# Fitting a nanobody to a helix and a strand

A site that sets oily side chains beside an exposed strand poses a double chemical problem: a binder must cover the greasy surface while replacing the hydrogen bonds that the backbone makes with water. Here that site belongs to late endosomal/lysosomal adaptor and MAPK and MTOR activator 5, from Mucorales.

Target sequence: METELNTTLDNIAGKDGVKGVLIADTAGLCLGSRGIASPESAPFITSVASASRSLQQEPSETDPTITIDYGNSKVIIRNHTGFALAVYF

Starting nanobody: EVQLVESGGGLVQPGGSLRLSCAASGRSISIYILAWYRQAPGKGRELVAGIDTTGRPFYADSVKGRFTISRDNAKNTLYLQMNSLRPEDTAVYYCAALELRRDPYNRRVYYTRMYWGQGTLVTVSS

Co-folded model of the target and the binder:
């Protein structure tokens, strides 16, 4: 479990253009992070992910993806069962 | 569309306190994730603190334990209580409201619409 999580974080962090990655559970706990992603941002990531699920009108096979654009950087958040994945660019 | 106006900034000595207010109009703040960001001269805008629609707060490491974010939905106002201020807290502080919008061409993609105030200056200096 822990090894699989670390492998996933390392794989994503190694992708072109990625400056950080964070995985947060539904309670806002950071399950792991790499790069510029601060573990203290986990509750914010969870809050945005939760809000996107509340706006979903129909069940779908693909969970919603959220883009936060800060101008000089962006964060892409993807919902999964039981956690949210945030990728920093 | 929501409009945000910050107030409460000023000059304060290290170790002092300030309370920032962000008055909202146009829409109720109850539907937004709200946040405070700050920008020091020559630097990028950084997240300071936020609060979700259920009232759960979150903080940057640099301010945790010193700053408290809160919202008063009845007064349509967001607050930031800043205690134990340090010179590195000197910045223009911005109130932000985050609205999620569905992409009109891909129903599975959401974008954030960020509404910003004009900022209030906090200077921490002897």
């Amino acid at each position: 479990m822990e090894t699989e999580l670390n492998t996933t974080l390392d794989n994503i962090a190694g992708k072109d253009g990625v400056k950080g990655v964070l995985i947060a559970d539904t309670a806002g706990l950071c399950l792991g992070s790499r790069g510029i992603a601060s573990p203290e941002s986990a509750p914010f990531i969870t809050s945005v992910a939760s809000a996107s699920r509340s706006l979903q009108q129909e069940p779908s096979e693909t969970d919603p993806t959220i883009t936060i654009d800060y101008g000089n950087s962006k964060v892409i958040i993807r919902n999964h069962t039981g956690f949210a994945l945030a990728v920093y660019f | 569309e929501v409009q945000l106006v910050e107030s409460g900034g000023g000059l304060v000595q290290p170790g002092g306190s300030l309370r920032l207010s962000c008055a909202a109009s146009g829409r109720s703040i109850s539907i937004y994730i709200l946040a405070w960001y700050r920008q020091a001269p020559g630097k990028g805008r950084e997240l300071v603190a936020g609060i979700d629609t259920t009232g759960r707060p979150f903080y940057a490491d640099s301010v945790k334990g010193r700053f408290t974010i809160s919202r008063d939905n009845a007064k349509n106002t967001l607050y930031l209580q800043m205690n134990s201020l340090r010179p590195e807290d000197t910045a223009v502080y911005y109130c932000a409201a985050l609205e999620l919008r569905r992409d009109p061409y891909n129903r599975r993609v959401y974008y954030t619409r960020m509404y910003w105030g004009q900022g209030t200056l906090v200077t921490v200096s002897s």

All structures and binding effects here are inferred by computation, not observed. Numbering is sequential along each chain, with no antibody scheme. Every mutation is in the nanobody, whose binding loops are CDR1 to CDR3, and each mutant is built on and compared with the current lead, initially the starting design.

## CDR3 along the helix and strand

Problem: What does Y110F, which removes a hydroxyl in CDR3, do?

Solution: It is predicted to be tolerated, and the lead stays. Like the tyrosine, Phe110 rests against target Leu55, Pro64 and Ile66 and pairs with the backbone of Thr65 and Thr67. It also reaches target Ser52. The hydroxyl seems dispensable.

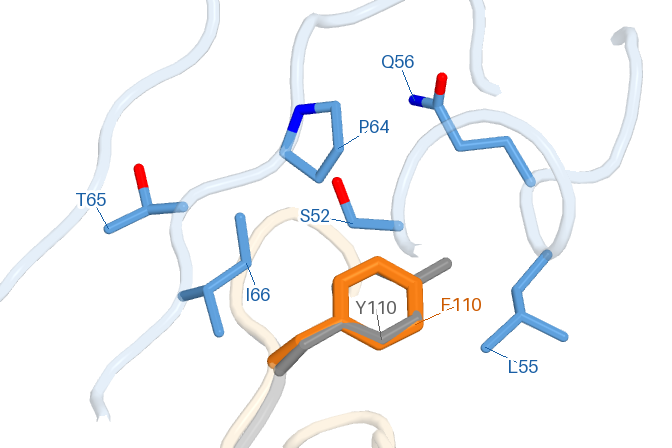
Y110F, with the old side chain gray, the new one orange, and target residues including Leu55, Pro64 and Ile66 blue. Only one of the repeated predictions is pictured each time, with dashes for its possible hydrogen bonds; only those that persist from model to model count as bonds in the text.

Problem: How does L100T, also in CDR3, fare?

Solution: It ranks lower. Leu100 covers Ala51, Ser52 and Leu55 on the target helix. The mutant cannot be placed reliably, but a shorter, more polar threonine probably covers that patch less well.

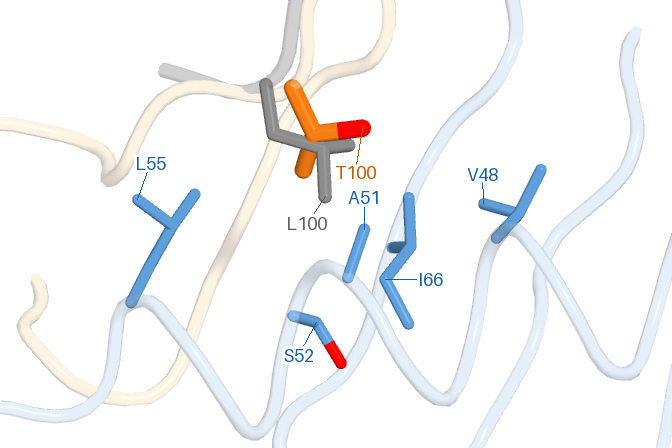
L100T beside target Ala51, Ser52 and Leu55.

Problem: What about the CDR3 pair R108N+Y110F?

Solution: This is a predicted gain and becomes the current lead. Asn108 keeps arginine's contacts with target Thr62 and Thr65 and adds a hydrogen bond to Thr62, while binder Arg102 and Arg107 gain salt bridges to target Glu61. Since Y110F alone is neutral, R108N probably supplies the benefit.

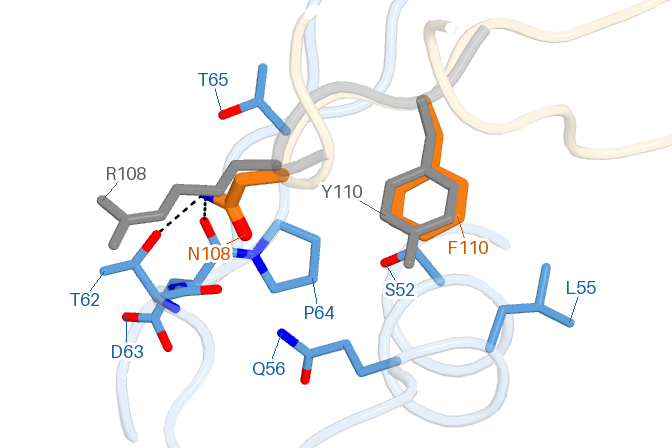
R108N+Y110F with target Leu55, Thr62, Pro64 and Thr65.

## CDR1 and CDR2 at the helix

Problem: What follows from D52G, which removes a CDR2 side chain?

Solution: A predicted loss. Binder Asp52 only grazes target Ser47, and glycine makes no lasting contact. So faint a contact explains little; glycine may loosen the loop.

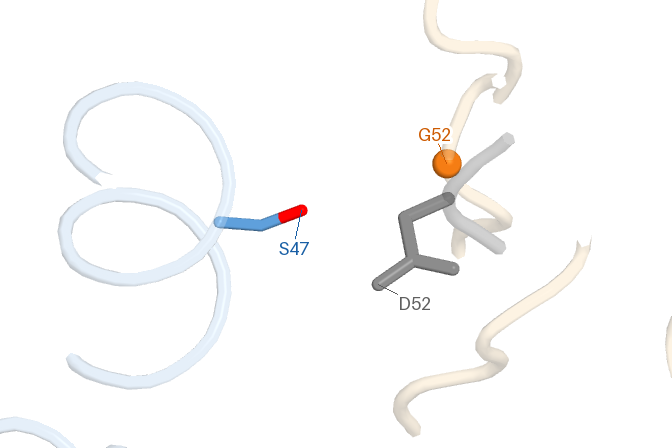
D52G near target Ser47.

Problem: How does I33R in CDR1 compare?

Solution: It is predicted to be severely damaging. Ile33 lies against target Val48, and the mutant has no trustworthy pose. A long, charged side chain plausibly suits this nonpolar spot poorly.

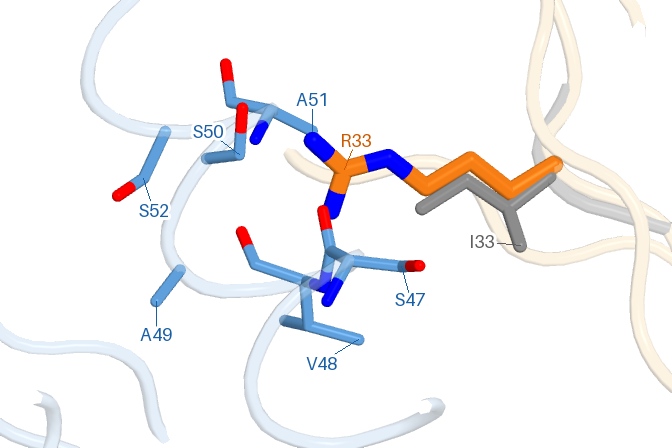
I33R laid onto the earlier design's pose, near target Ser47, Val48 and Ala51.

## The strand pairing and its surroundings

Problem: What happens when T112A shortens a CDR3 side chain?

Solution: The mutant is superior by the score and takes the lead. Ala112 gives up threonine's side-chain hydrogen bond to target Thr67 but keeps the backbone pairing and the contact with Ile68. Binder Asn108 gains a bond to target Gln56, while Arg102 loses its salt bridge. A small residue may let the strands settle together.

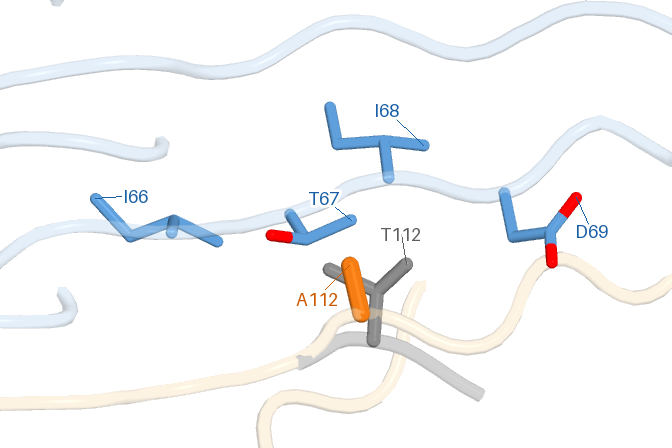
T112A opposite target Ile66, Thr67, Ile68 and Asp69.

Problem: And its neighbor, Y111T?

Solution: It ranks about level, leaving the lead unchanged. Either residue merely brushes target Thr67, so the ring appears to add little. Binder Asn108 loses its bond to target Gln56 without evident cost.

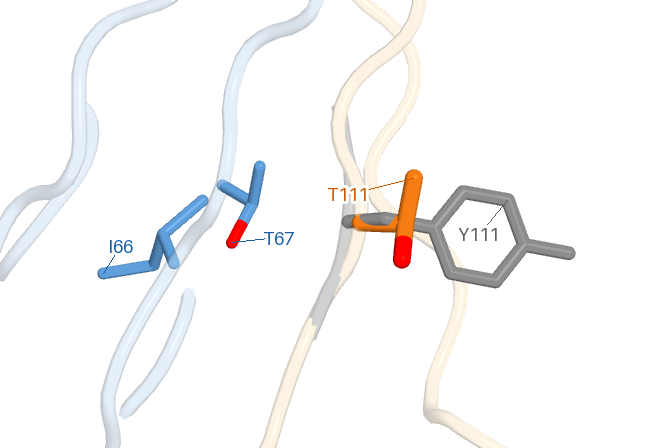
Y111T beside target Ile66 and Thr67.

Problem: What does F110Y+A112I do to CDR3?

Solution: The pair is inferior by the score. Tyr110 bonds to the backbone of target Gln56 but leaves Leu55, and Ile112 reaches beyond target Ile68 to Val48 and Ile66. Given the earlier tie at 110, crowding at 112 is plausible, though the mutations are not separated here.

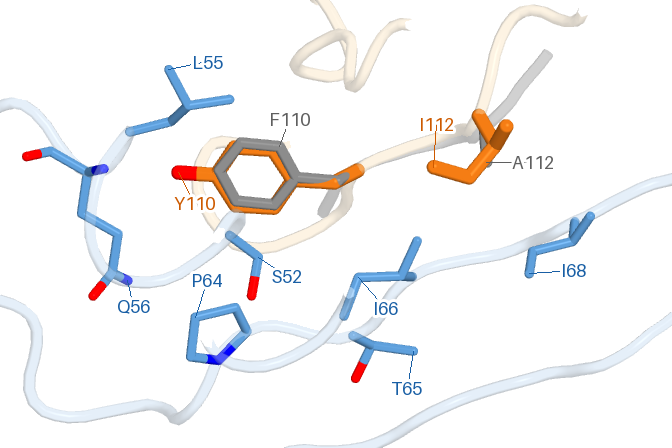
F110Y+A112I among target Leu55, Gln56, Ile66 and Ile68.

Problem: Where does L98I+R102L, elsewhere in CDR3, rank?

Solution: About even with the current lead, which stays. Ile98 meets target Phe44 as leucine does. Arg102 only skims target Leu55, Gln56 and Gln57, so little seems lost when Leu102 makes no regular contact.

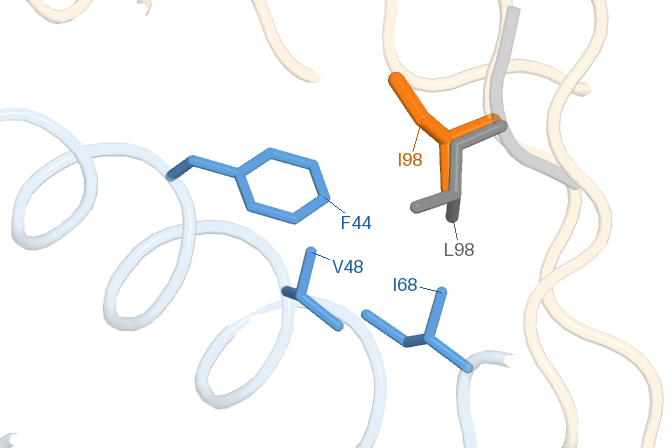
L98I with target Phe44, Val48 and Ile68.

Problem: What is the effect of F110T?

Solution: It is predicted to be damaging. Backbone pairing survives, but the side chain loses target Ser52, Leu55, Gln56 and Pro64, retaining only Ile66. Binder Leu100 also parts from target Leu55. Threonine seems too small to span helix and strand.

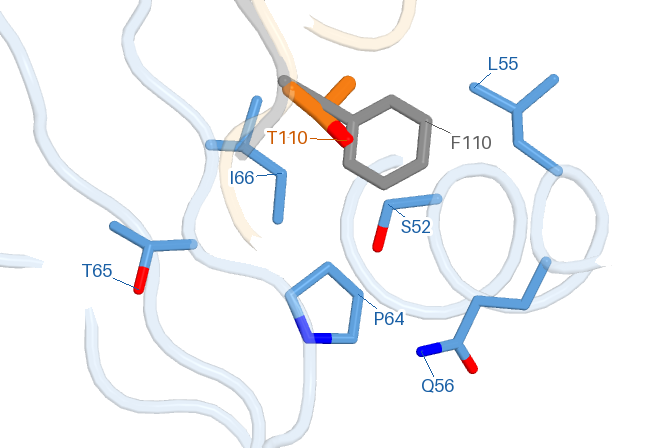
F110T amid target Ser52, Leu55, Pro64 and Ile66.

## The helix face and the adjoining loop

Problem: How does I33N in CDR1 perform?

Solution: It ranks lower. Asn33 gives up target Val48 and only grazes Ser47 and Ala51. Together with the arginine result, this suggests a preference for a nonpolar side chain.

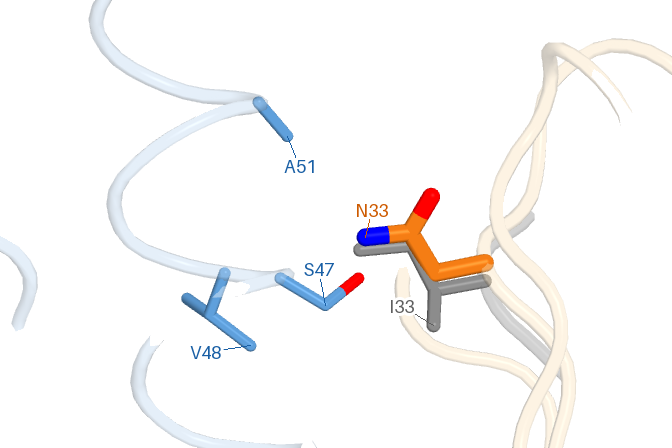
I33N near target Ser47, Val48 and Ala51.

Problem: What comes of N108L in CDR3?

Solution: A predicted loss. Leucine preserves the contact with target Thr62 and the backbone bond to Thr65, but cannot make asparagine's hydrogen bonds to Gln56 and Ser60. The side chains are similar in size, so the amide probably matters.

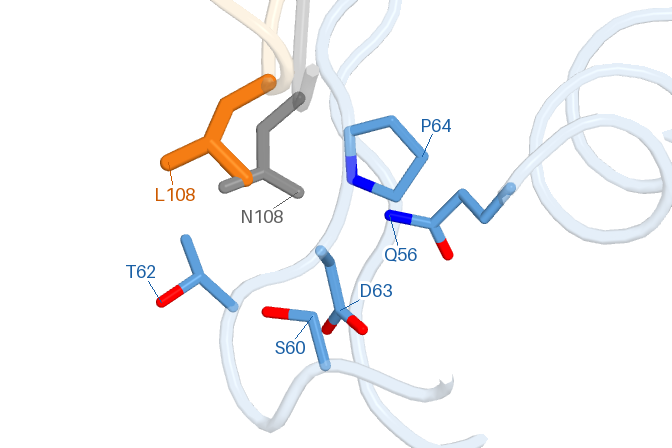
N108L beside target Gln56, Ser60 and Thr62.

Problem: Does Y111L shift the ranking?

Solution: It is predicted to be tolerated, and is not carried forward. Leucine, like tyrosine, scarcely reaches target Thr67. Aromatic, polar and aliphatic residues all rank alike here, as expected of a side chain with little interface role.

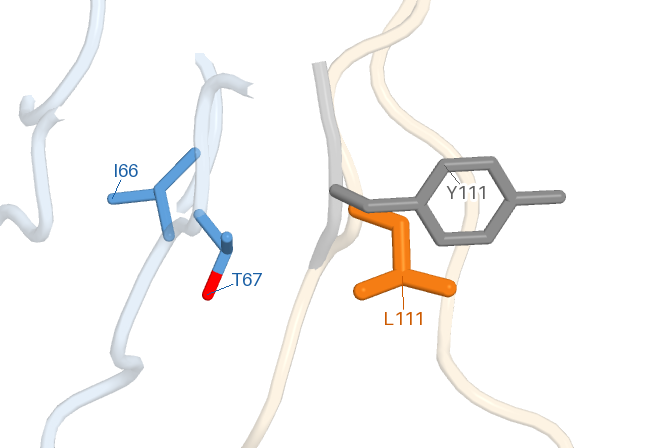
Y111L next to target Ile66 and Thr67.

Problem: What happens with F58L+L100T, spanning CDR2 and CDR3?

Solution: A large predicted loss. In the lead, Phe58 covers target Pro43, Phe44 and Ser47, while Leu100 sits farther along the helix. The mutant's pose is uncertain. L100T already ranks lower alone, and weakening both patches may compound the harm.

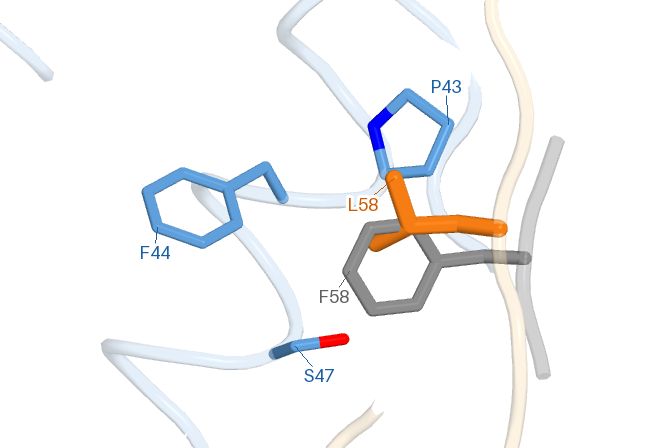
F58L with target Pro43, Phe44 and Ser47.

Problem: What does an aromatic ring do in CDR3, as L98Y?

Solution: The mutant is inferior by the score. Leucine and tyrosine both touch target Phe44, so the contacts leave this unexplained. The ring may be too bulky for a space that accepts leucine or isoleucine.

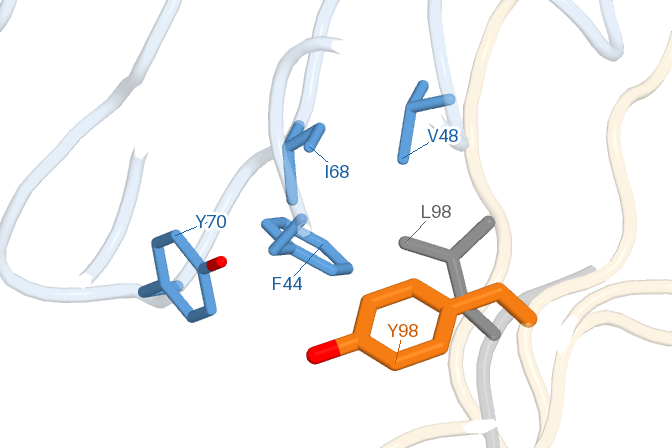
L98Y among target Phe44, Val48, Ile68 and Tyr70.

## Across CDR3 and its neighbors

Problem: What does the charge reversal E99R in CDR3 bring?

Solution: It is predicted to be strongly advantageous and becomes the current lead. Neither residue holds a steady target contact, so the effect looks indirect, perhaps through loop shape or attraction to an acidic target. Framework Tyr37 and Ser62 gain hydrogen bonds to target Tyr70 and Glu40, respectively, and binder Leu47 meets target Ser41. Meanwhile, binder Leu98 leaves target Phe44, and Ala112 leaves target Ile68.

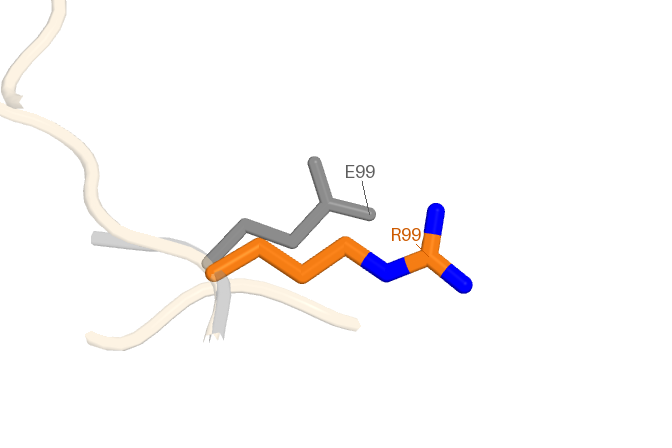
E99R, with no target residue near enough to draw.

Problem: How does the aliphatic swap F110I fare?

Solution: It ranks far lower. Ile110 keeps the backbone pairing and most of the ring's partners, but loses target Gln56. Binder Asn108 also lets go of target Gln56, Ser60 and Thr62, suggesting that the ring helps hold this loop contact in place.

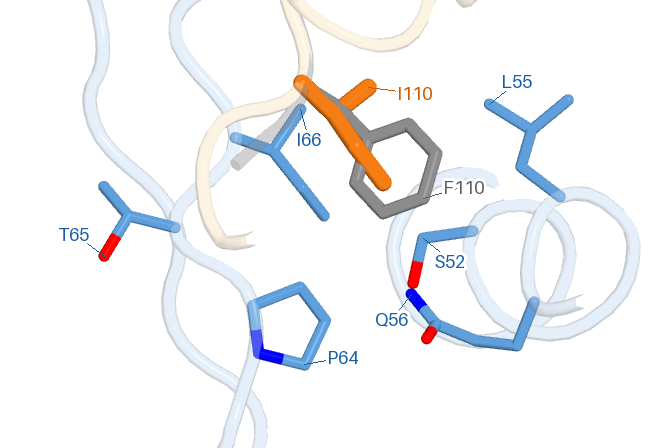
F110I amid target Leu55, Gln56, Pro64 and Ile66.

Problem: What about F58V+F110R, in CDR2 and CDR3?

Solution: The pair is a predicted loss. Val58 keeps phenylalanine's partners, whereas Arg110 loses target Ser52 and Gln56. Binder Ile33 also moves from target Val48 to Phe44. Either lost ring could be responsible.

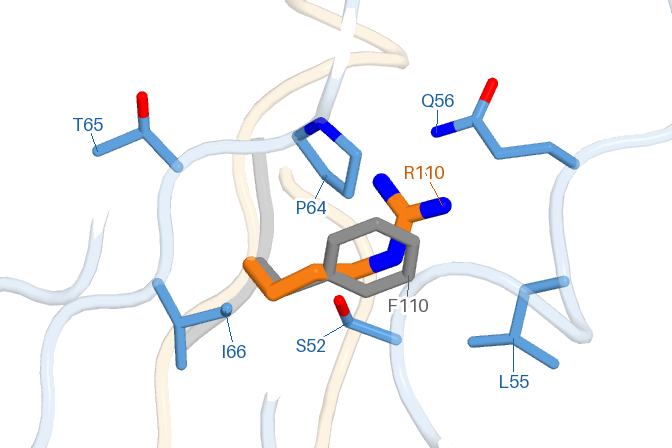
F110R with target Ser52, Leu55, Gln56 and Ile66.

Problem: What does M114W, at the base of CDR3, do?

Solution: It is predicted to be damaging. Met114 lies against target Phe44, Ile68 and Tyr70 and pairs with the backbone of Asp69. Tryptophan adds a hydrogen bond to Tyr70 but loses Ile68 and that pairing, and binder Tyr37 loses its own bond to Tyr70. The rigid ring probably fits less well than flexible methionine.

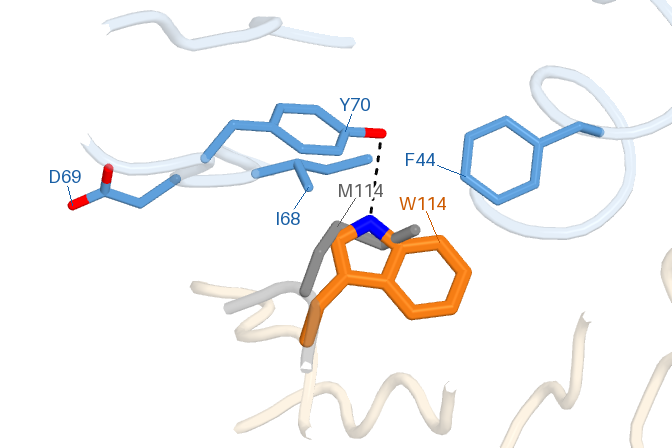
M114W beside target Phe44, Ile68, Asp69 and Tyr70.

## The whole interface

The best design of the series carries E99R+R108N+Y110F+T112A. It ranks far higher than the start, and its interface is predicted with confidence.

Final nanobody: EVQLVESGGGLVQPGGSLRLSCAASGRSISIYILAWYRQAPGKGRELVAGIDTTGRPFYADSVKGRFTISRDNAKNTLYLQMNSLRPEDTAVYYCAALRLRRDPYNRNVFYARMYWGQGTLVTVSS

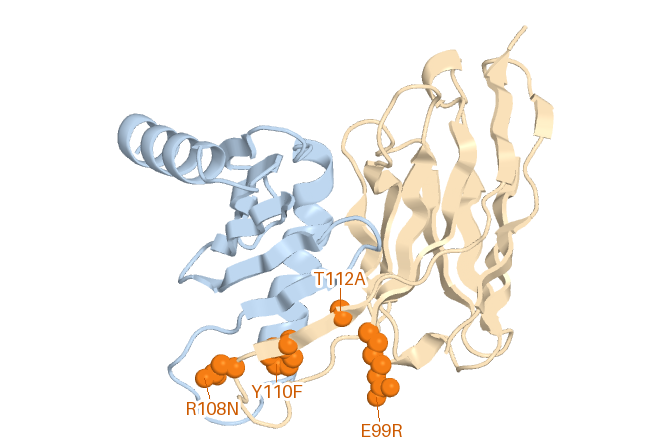
The final complex, with the target pale blue, the binder pale orange, and side chains that differ from the start as orange spheres.

On the target helix, the predictions favor nonpolar cover: binder Ile33 on Val48, Phe58 on Pro43 and Phe44, and Leu100 on Ala51 and Leu55. Along the target strand, they favor backbone pairing from binder positions 108, 110, 112 and 114. The preferred side chains there are a hydrogen-bonding asparagine at 108, an aromatic ring at 110, a small alanine at 112 and a flexible methionine at 114.

Arginine is strongly preferred to glutamate at binder position 99 despite making no steady contact, while position 111 is permissive. The predictions argue against polar residues at 33 and 100, glycine at 52, bulky rings at 98 and 114, and removing the ring at 110, even when its replacement is hydrophobic.